Mutational analysis of a minibinder against a penicillinase repressor

The target was a penicillinase repressor from Erysipelotrichaceae, possibly a single domain of the full protein. Its site was largely helical, with a band of leucine, isoleucine and methionine side chains bordered by charged residues. The starting binder was a 71-residue, three-helix protein that met this surface with its first two helices.

Target sequence: MKKTILTKKEEEIMRQFWDHSEPLGFISLSRLLPEYNPNTMRVVLRDLKKHGYIKPVDTESDGVTKTRTFVPCINETEYAIRQIETTQIIPIAEKLIESIPSLKDLEQLKAMIEKREEKLGGKK

Starting binder sequence: GNFSEEEREEFLRIFAALLAIAEIFRKNGNKEMERIAIALLEYFAEIVGEKKSPELGEEFRAIIEEFERSQ

Predicted complex (target, then binder):
């Protein structure tokens, strides 16, 4: 997924996808956001698809026109994690460690990290 | 270059720690926290691949895929 930061308009449309369980497309999104510029909607959908945020699954109709519908490729939690500054990855990992309930598991974690480091690039 | 050996070692350590965290949550049956840890792994791999080393990012991604397949 190449685009980490969405524009405000792109986020607004992604939120529709996360807030609705059914696939959405140009017709349904235009009904949900009636004041939205139609050409902007088309560009946003194209760009969200291009960058891997949504994928096509089906079609919808208003009785005259048939258009593609989409579902999100990532959920809202996964998107929120991508908004974290890279400097916060280690502090967040530290907070995850705090949720580990036992000293035995923490000692095991230390041993597992050392073993994984050796396997990944190693030493000697 | 853009990628020192000290940076590489640090990235390996961070990735190893995140992977070990995911393993502990999996062992403990904490699926919610395991999923969060996996999302962090994927994000870190993407950052490393885009900003520093496509090769290392691909290696990290392959390891995450193997982890997810192992149950």
């Amino acid at each position: 997924m190449k685009k980490t930061i969405l524009t405000k308009k792109e986020e607004e449309i992604m939120r529709q996808f996360w807030d609705h369980s059914e696939p959405l497309g140009f017709i349904s999104l235009s009904r949900l956001l009636p004041e939205y510029n139609p050409n902007t909607m088309r560009v946003v959908l194209r760009d969200l698809k291009k960058h891997g945020y949504i994928k096509p699954v089906d079609t919808e109709s208003d009785g005259v026109t048939k258009t593609r519908t989409f579902v999100p490729c990532i959920n809202e939690t996964e998107y929120a994690i991508r908004q974290i500054e890279t400097t916060q990855i280690i502090p967040i990992a530290e907070k995850l460690i705090e949720s580990i309930p036992s000293l035995k598991d923490l000692e095991q974690l230390k041993a597992m990290i050392e073993k994984r480091e050796e396997k990944l690039g190693g030493k000697k | 270059g853009n990628f020192s050996e000290e940076e590489r070692e640090e990235f390996l350590r961070i990735f190893a720690a995140l992977l070990a965290i995911a393993e502990i949550f999996r062992k403990n049956g904490n699926k919610e926290m395991e999923r969060i840890a996996i999302a962090l792994l994927e994000y870190f791999a993407e950052i490393v691949g885009e900003k520093k080393s496509p090769e290392l990012g691909e290696e990290f991604r392959a390891i995450i895929e193997e982890f997810e397949r192992s149950q």

All structures and effects on binding described here were computed, and none was measured in an experiment. A script chose the mutations, which were always in the binder. Each design was built on and compared with the current lead, meaning the best design up to that point.

Design 1. E23Y/E50I changed a residue in each of the first two helices. Binder Glu23 had rested against target Met112 and formed a salt bridge with Arg116, while Glu50 had no stable partner on the target. The pair was predicted to be harmful, and the starting design remained the lead. The variant could not be placed reliably on the target. Loss of the charge pairing with Arg116 was a plausible cause, although an effect of Ile50 on the binder itself could not be excluded.

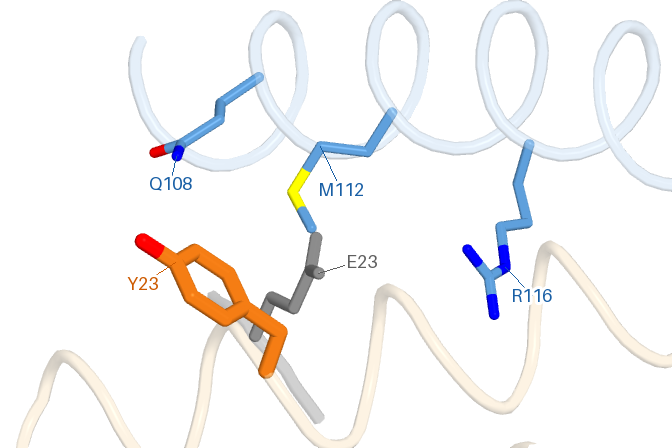
E23Y near target Gln108, Met112 and Arg116, with the old side chain in gray, the new one in orange and target residues in blue. In every panel, a dashed line is a polar contact in that particular model; the discussion ignores those that don't recur across predictions.

Design 2. A20G/R35E removed a methyl group and reversed a charge. Binder Ala20 had lain against target Met112 and Ile113, and Arg35 had made no lasting contact. Computed binding went up sharply, and this design became the current lead. Gly20 only grazed target Leu109 and Met112, whereas Glu35 hydrogen-bonded to Asn75 and rested on Thr77. Binder Ala16 shifted its contact from target Glu117 to Ile113, and binder Ile24 reached Asp105. The new polar contact may have secured helix 2, or the glycine may have let helix 1 settle differently; the two contributions were not separated.

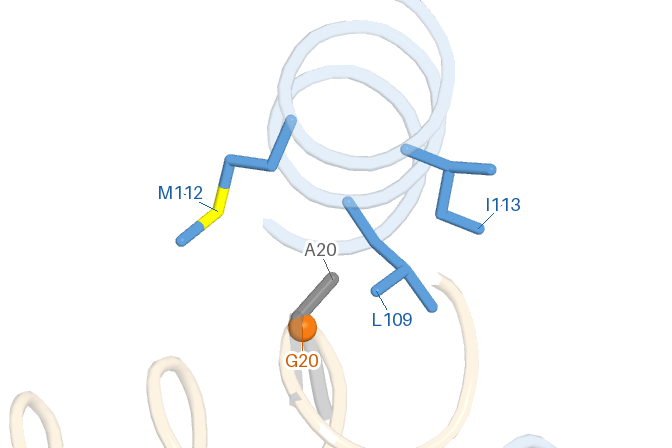
A20G with target Leu109, Met112 and Ile113.

Design 3. R13N/A16V altered neighboring turns of helix 1, where binder Arg13 had formed a salt bridge with target Glu117 and Ala16 had touched Ile113 and Arg116. The result was inferior by the score and was set aside. Asn13 made only glancing contact with target Arg116 and Glu117, Val16 kept the partners of the alanine, and binder Ile24 lost Gln108. The missing salt bridge offered the simplest explanation, though valine, a poorer helix former than alanine, may have added to the cost.

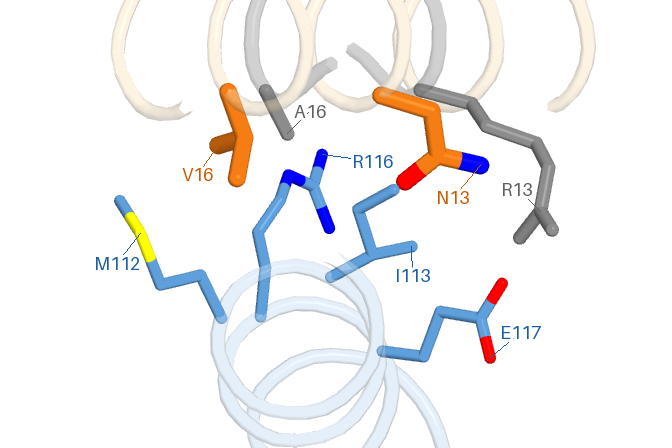
R13N/A16V with target Met112, Ile113, Arg116 and Glu117.

Design 4. M33K replaced a methionine in binder helix 2 that had only brushed target Leu96 and Ser99. This single mutation was computed to be favorable and was carried forward in a new lead. Lys33 lay against Leu96 and hydrogen-bonded to Ser99, while binder Ala39 gained contact with target Thr77 and binder Tyr43 with Thr86. Lysine probably suited this border of the hydrophobic band because its aliphatic stem could cover the leucine while its amino group reached the serine.

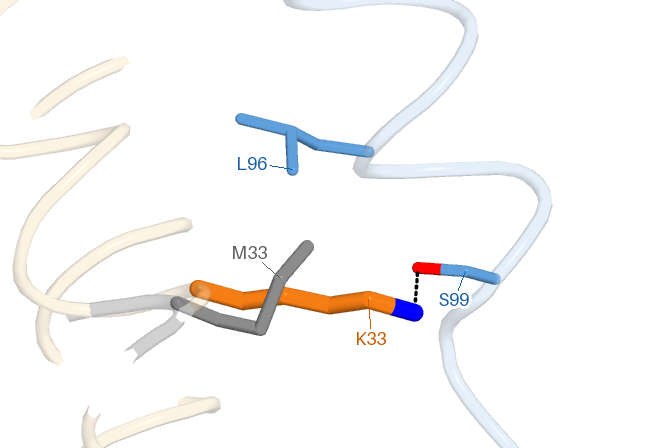
M33K with target Leu96 and Ser99.

Design 5. I14V/E59L shortened binder Ile14, which had contacted target Ile90, and removed the charge of Glu59 in helix 3, which had lain at the fringe of Leu120. Computed binding was essentially unchanged, and the lead was retained. Val14 made only slight contact with Ile90, and Leu59 came no more firmly onto Leu120 than the glutamate had. Both positions appeared peripheral, unless opposing effects had cancelled.

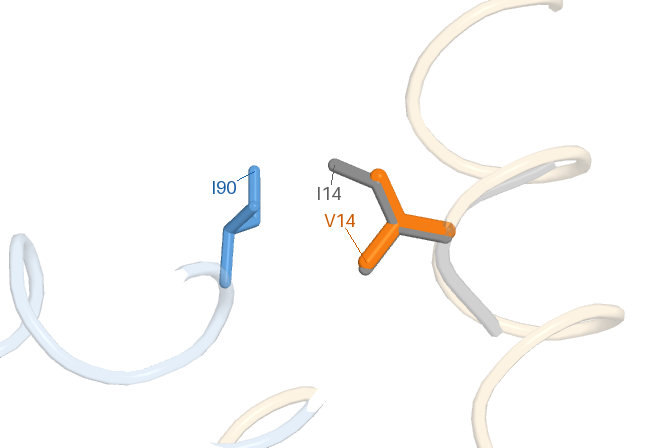
I14V beside target Ile90.

Design 6. I21L exchanged one isomer for another at binder position 21, which sat among target Ala93, Leu96, Ile97 and Leu109. The mutation was predicted to be harmless but brought no gain, so it was not kept. Leu21 met the same residues, although binder Ile24 lost its contact with target Ile100. This hydrophobic patch seemed to accept either branching pattern in a side chain of the same volume.

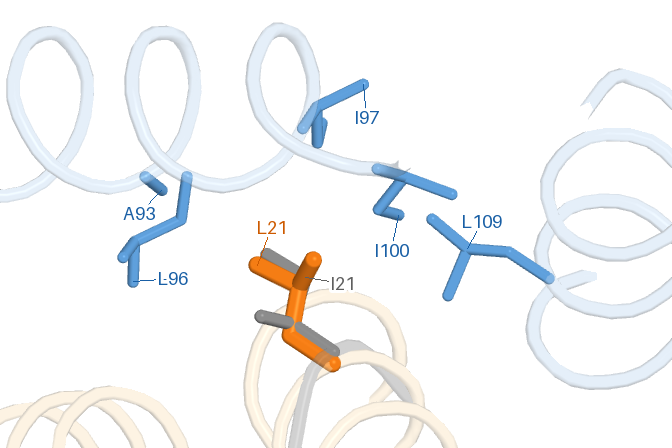
I21L with target Ala93, Leu96, Ile97, Ile100 and Leu109.

Design 7. Y43K concerned binder Tyr43 in helix 2, which had lain across target Ile81, Arg82, Thr86 and Ile89 and hydrogen-bonded to the backbone of Ile84. Computed binding went down steeply, and the mutation was discarded. No dependable model of the complex was obtained. Lysine lacked the broad ring that had covered the isoleucines and would have brought a positive charge close to Arg82, which suggested that the tyrosine served as an anchor.

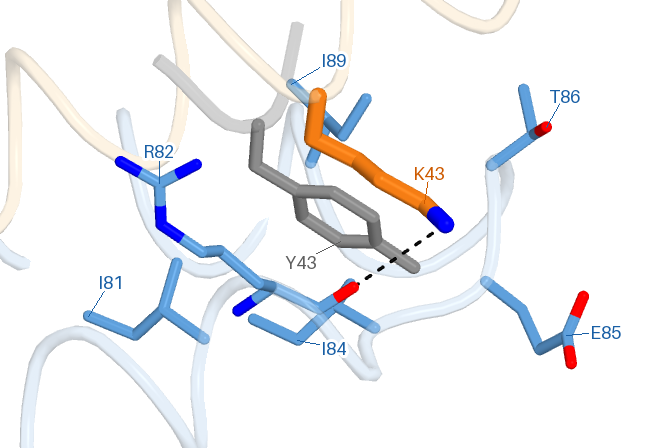
Y43K with target Ile81, Arg82, Ile84, Glu85, Thr86 and Ile89.

Design 8. I36S put a small polar residue in place of binder Ile36, whose partner had been target Leu96. It was computed to be strongly unfavorable, and the lead stood. The binding mode became uncertain. Serine presumably left part of the hydrophobic surface uncovered and may also have weakened packing between the binder's helices, so a short list of contacts did not mean that a residue was dispensable.

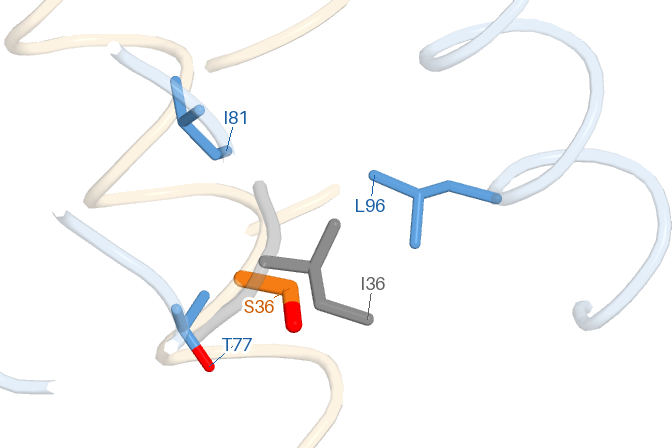
I36S with target Thr77, Ile81 and Leu96.

Design 9. In F25H/E35Q, binder Phe25 had covered target Leu96 and Ile100, and Glu35 had hydrogen-bonded to Asn75 while resting on Thr77. The variant was far inferior by the score and was not adopted. Its position on the target could not be established. Glutamine could in principle have kept the hydrogen bond, so the polar histidine facing aliphatic side chains was the likelier cause, but neither mutation was tested alone.

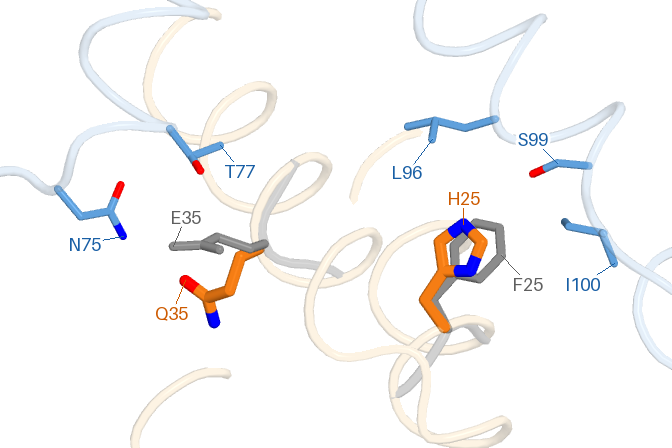
F25H/E35Q superimposed on the earlier design's pose, with target Asn75, Thr77, Leu96, Ser99 and Ile100.

Design 10. E46Y introduced an aromatic ring late in helix 2, where binder Glu46 had formed a salt bridge with target Arg82. The mutation was predicted to be very harmful and was dropped. Tyr46 merely skimmed target Met1, Lys2, Thr4 and Arg82. The ring apparently found no surface to compensate for the lost charge pairing, in a basic neighborhood better suited to a carboxylate.

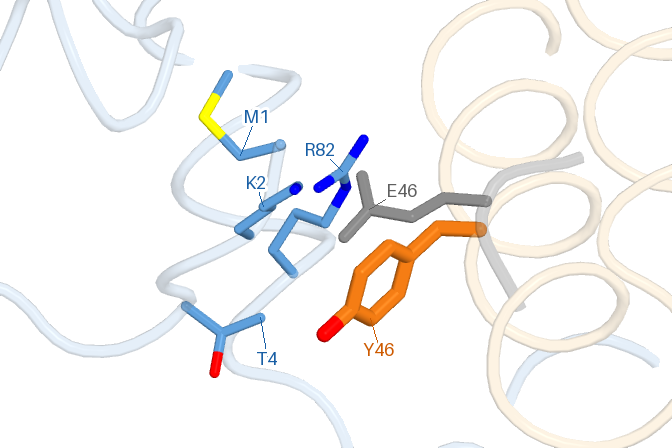
E46Y with target Met1, Lys2, Thr4 and Arg82.

Design 11. I24S/E46W changed binder Ile24, which had nestled among target Ile100, Asp105, Gln108, Leu109 and Met112, together with Glu46, the partner of Arg82. Computed binding fell markedly, leaving the lead in place. The variant had no well-defined placement. Serine would have filled little of the space left by isoleucine, but design 10 suggested that an aromatic residue at position 46 could account for such a loss by itself.

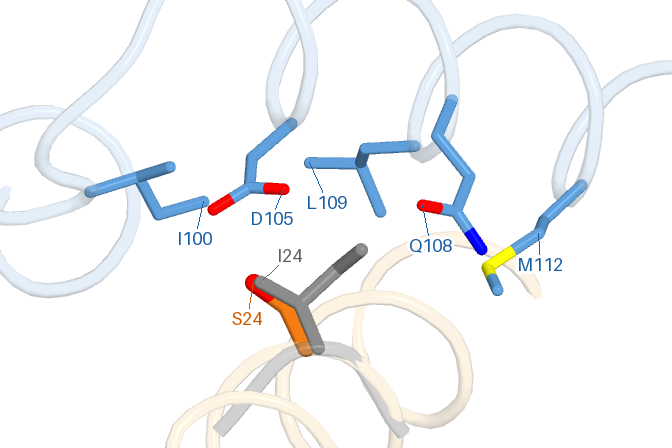
I24S superimposed on the earlier design's pose, with target Ile100, Asp105, Gln108, Leu109 and Met112.

Design 12. I63D placed an acid in helix 3, where binder Ile63 had made only marginal contact with target Arg116 and Leu120. By the score it was level with the lead, and it was not carried forward. Asp63 formed a salt bridge with Arg116, but binder Glu23 lost its own bridge to that arginine and Ile24 lost target Leu109. The arginine seemed simply to have changed partners, with no net benefit.

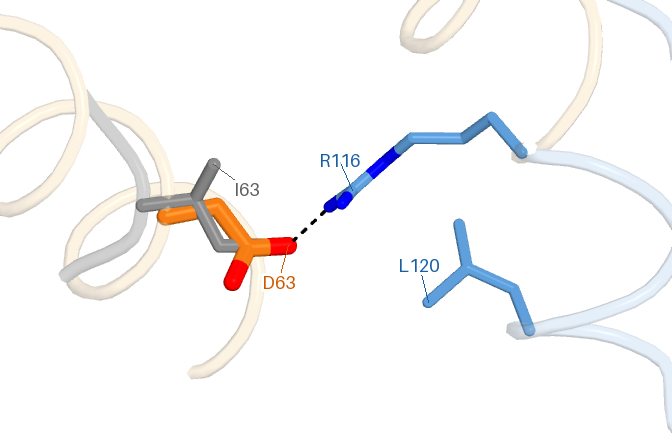
I63D with target Arg116 and Leu120.

Design 13. A39P/I63L involved binder Ala39, which had fitted against target Thr77, Glu78 and Ile81, and the loosely engaged Ile63. The combination was computed to be unfavorable and was rejected. Leu63 settled on target Leu120 and binder Phe44 reached Ile89, but Pro39 lost Thr77. Binder Lys33 also lost its hydrogen bond to target Ser99, and Glu35 parted from Asn75 and Thr77. Because these losses lay along the early part of helix 2, distortion by proline, which cannot donate a backbone hydrogen bond, was the probable cause.

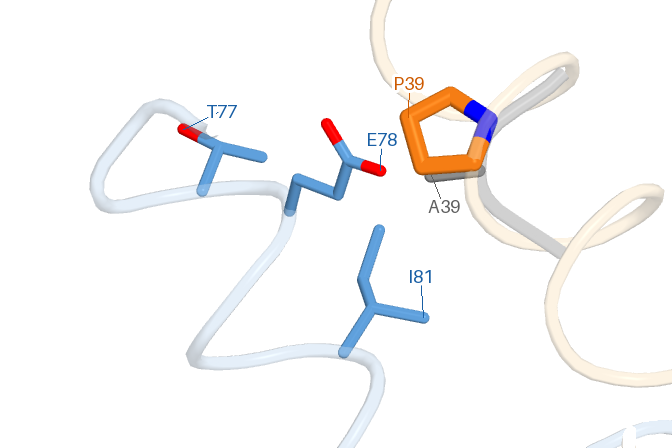
A39P with target Thr77, Glu78 and Ile81.

Design 14. A17D/I24N made two positions in helix 1 polar. Binder Ala17 had touched target Ile113, and Ile24 had occupied the surface formed by Ile100, Asp105, Gln108, Leu109 and Met112. The pair was predicted to be severely harmful, so the lead did not change. No reliable arrangement of the two proteins emerged. Burying either a carboxylate or an amide against hydrophobic residues would have been costly, and the loss could not be assigned to one of them.

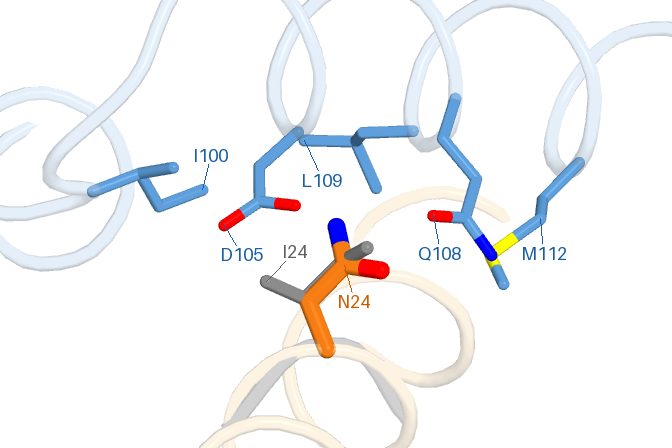
I24N superimposed on the earlier design's pose, with target Ile100, Asp105, Gln108, Leu109 and Met112.

Design 15. I21L/N28L repeated the isomer exchange beside target Leu96 and Ile97 and replaced binder Asn28, which had hydrogen-bonded to target Asp105. Computed binding stayed about the same, and neither mutation was kept. Leu21 preserved the contacts of the isoleucine, and Leu28 rested on target Pro101. Binder Ala16 and Ala17 lost target Ile113, and Ile24 lost Ile100. Since I21L alone had been neutral, the hydrogen bond at position 28 appeared replaceable by a nonpolar contact.

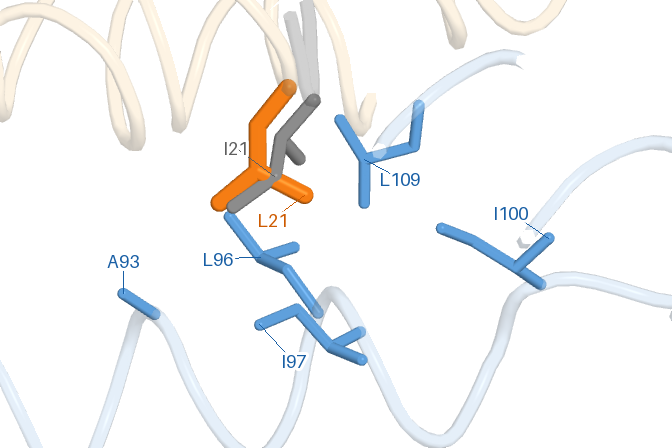
I21L with target Ala93, Leu96, Ile97, Ile100 and Leu109.

Design 16. A39M/Y43E enlarged binder Ala39, which faced target Thr77, Glu78 and Ile81, and put an acid in place of Tyr43, which spanned Ile81, Arg82, Thr86 and Ile89 and bonded to the Ile84 backbone. This design was much inferior by the score and went no further. The complex could not be modelled with confidence. Read alongside design 7, the result suggested that neither charge could replace the tyrosine ring, although crowding by Met39 may have contributed.

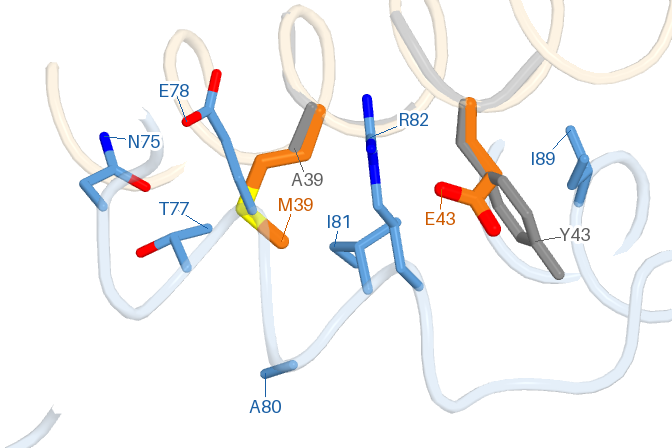
A39M/Y43E superimposed on the earlier design's pose, with target residues including Thr77, Glu78, Ile81, Arg82 and Ile89.

Design 17. A17G/I63L removed the methyl group with which binder Ala17 had touched target Ile113, and again changed Ile63 at the edge of Arg116 and Leu120. The pair was predicted to be harmless, without displacing the lead. Gly17 only brushed target Leu109 and Ile113, while Leu63 rested on Leu120 and binder Phe44 reached Ile89. Position 17 seemed to tolerate a smaller residue, and the acceptance of Leu63 here supported proline as the liability in design 13.

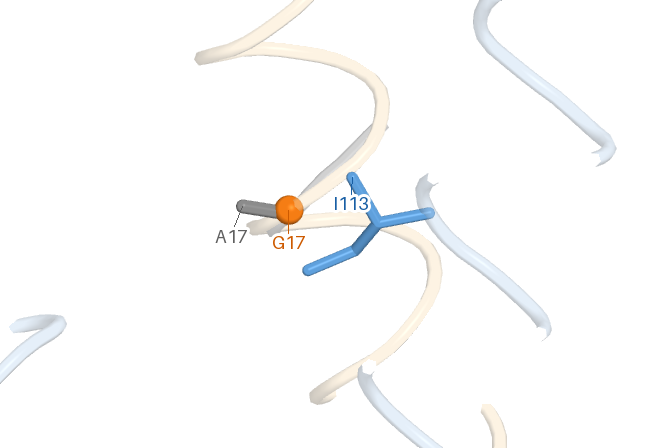
A17G beside target Ile113.

Design 18. L12I/E42K changed binder Leu12, which had contacted target Leu120, and reversed the charge of Glu42, which had lain near target Glu78. Computed binding went up, and both mutations passed into a new lead. Lys42 lay against Glu78 and formed a salt bridge with it, and Ile12 touched Glu117 as well as Leu120. Binder Phe44 gained target Ile89 and Ile63 gained Leu120, while Ile24 lost Leu109. Turning a repulsion into an attraction was the most evident explanation, though the share due to Ile12 was unknown.

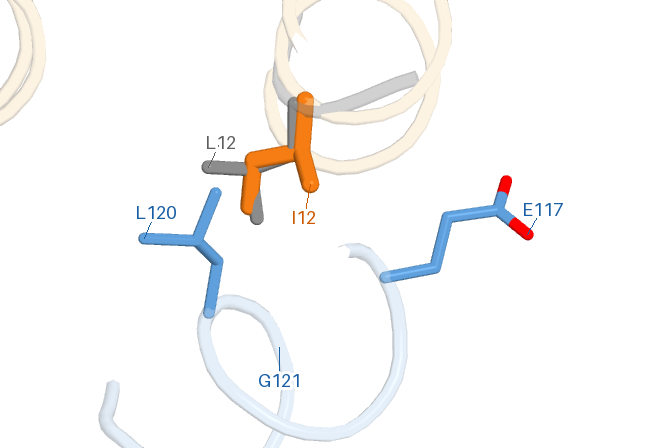
L12I with target Glu117, Leu120 and Gly121.

Design 19. I24L/E46D made conservative changes at binder Ile24, then in contact with target Ile100, Asp105, Gln108 and Met112, and at Glu46, still paired with Arg82. The effect was computed to be neutral, and the lead was retained. Asp46 kept the salt bridge, while Leu24 held only Ile100 and Asp105. Binder Ala16 regained target Glu117 as Ile12 lost it, and Ala16 and Ala17 lost Ile113. Preserving hydrophobic bulk at position 24 and negative charge at position 46 appeared to matter more than exact shape.

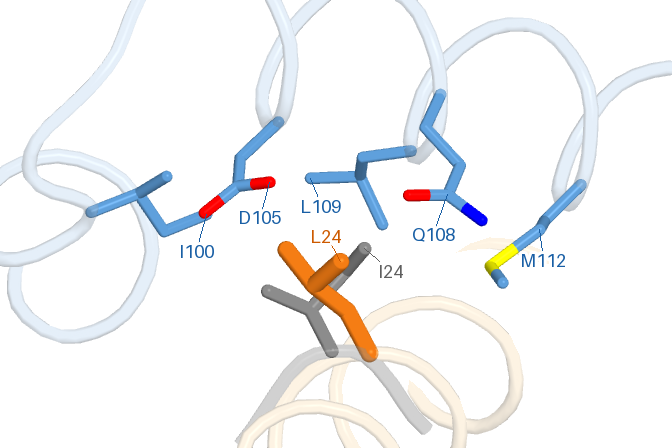
I24L with target Ile100, Asp105, Gln108, Leu109 and Met112.

The best design overall was design 18, which carried L12I/A20G/M33K/R35E/E42K. It was far superior to the starting binder by the score, and its interface was predicted with confidence.

Final binder sequence: GNFSEEEREEFIRIFAALLGIAEIFRKNGNKEKEEIAIALLKYFAEIVGEKKSPELGEEFRAIIEEFERSQ

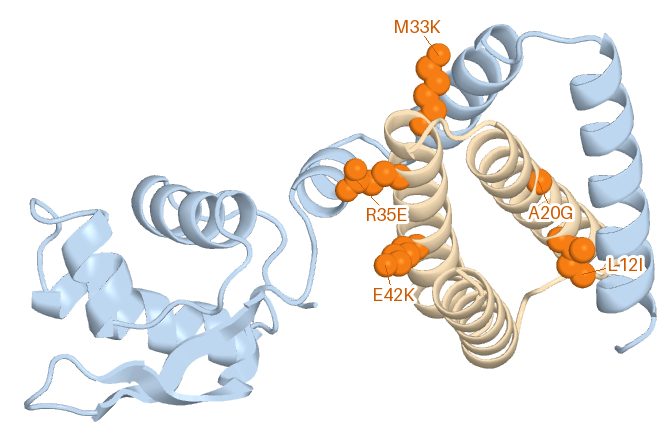
The final complex, with the target in pale blue, the binder in pale orange and the side chains that differ from the start as orange spheres.

The predictions favored a binder that covered the target's hydrophobic band with nonpolar side chains. The clearest cases were binder Tyr43 over target Ile81 and Ile89, and binder Ile36 against Leu96. Paired mutations suggested a similar role for binder Phe25 and Ile24 around target Ile100. Either isoleucine or leucine served at binder positions 21 and 24, and the leads kept small residues at 16, 17, 20 and 39.

Around this band, the predictions favored complementary polar groups: an acid at binder position 46 for target Arg82, and Lys33 reaching target Ser99. With less certainty, since they were changed only in pairs, they also favored binder Lys42 opposite target Glu78, Glu35 beside Asn75, Arg13 opposite Glu117 and Glu23 opposite Arg116. Changes at binder positions 14, 28, 59 and 63 could be made with little computed effect. The features to avoid, on these predictions, were small polar or charged replacements on the hydrophobic face, an aromatic ring in place of the acid at position 46 and, probably, proline within helix 2.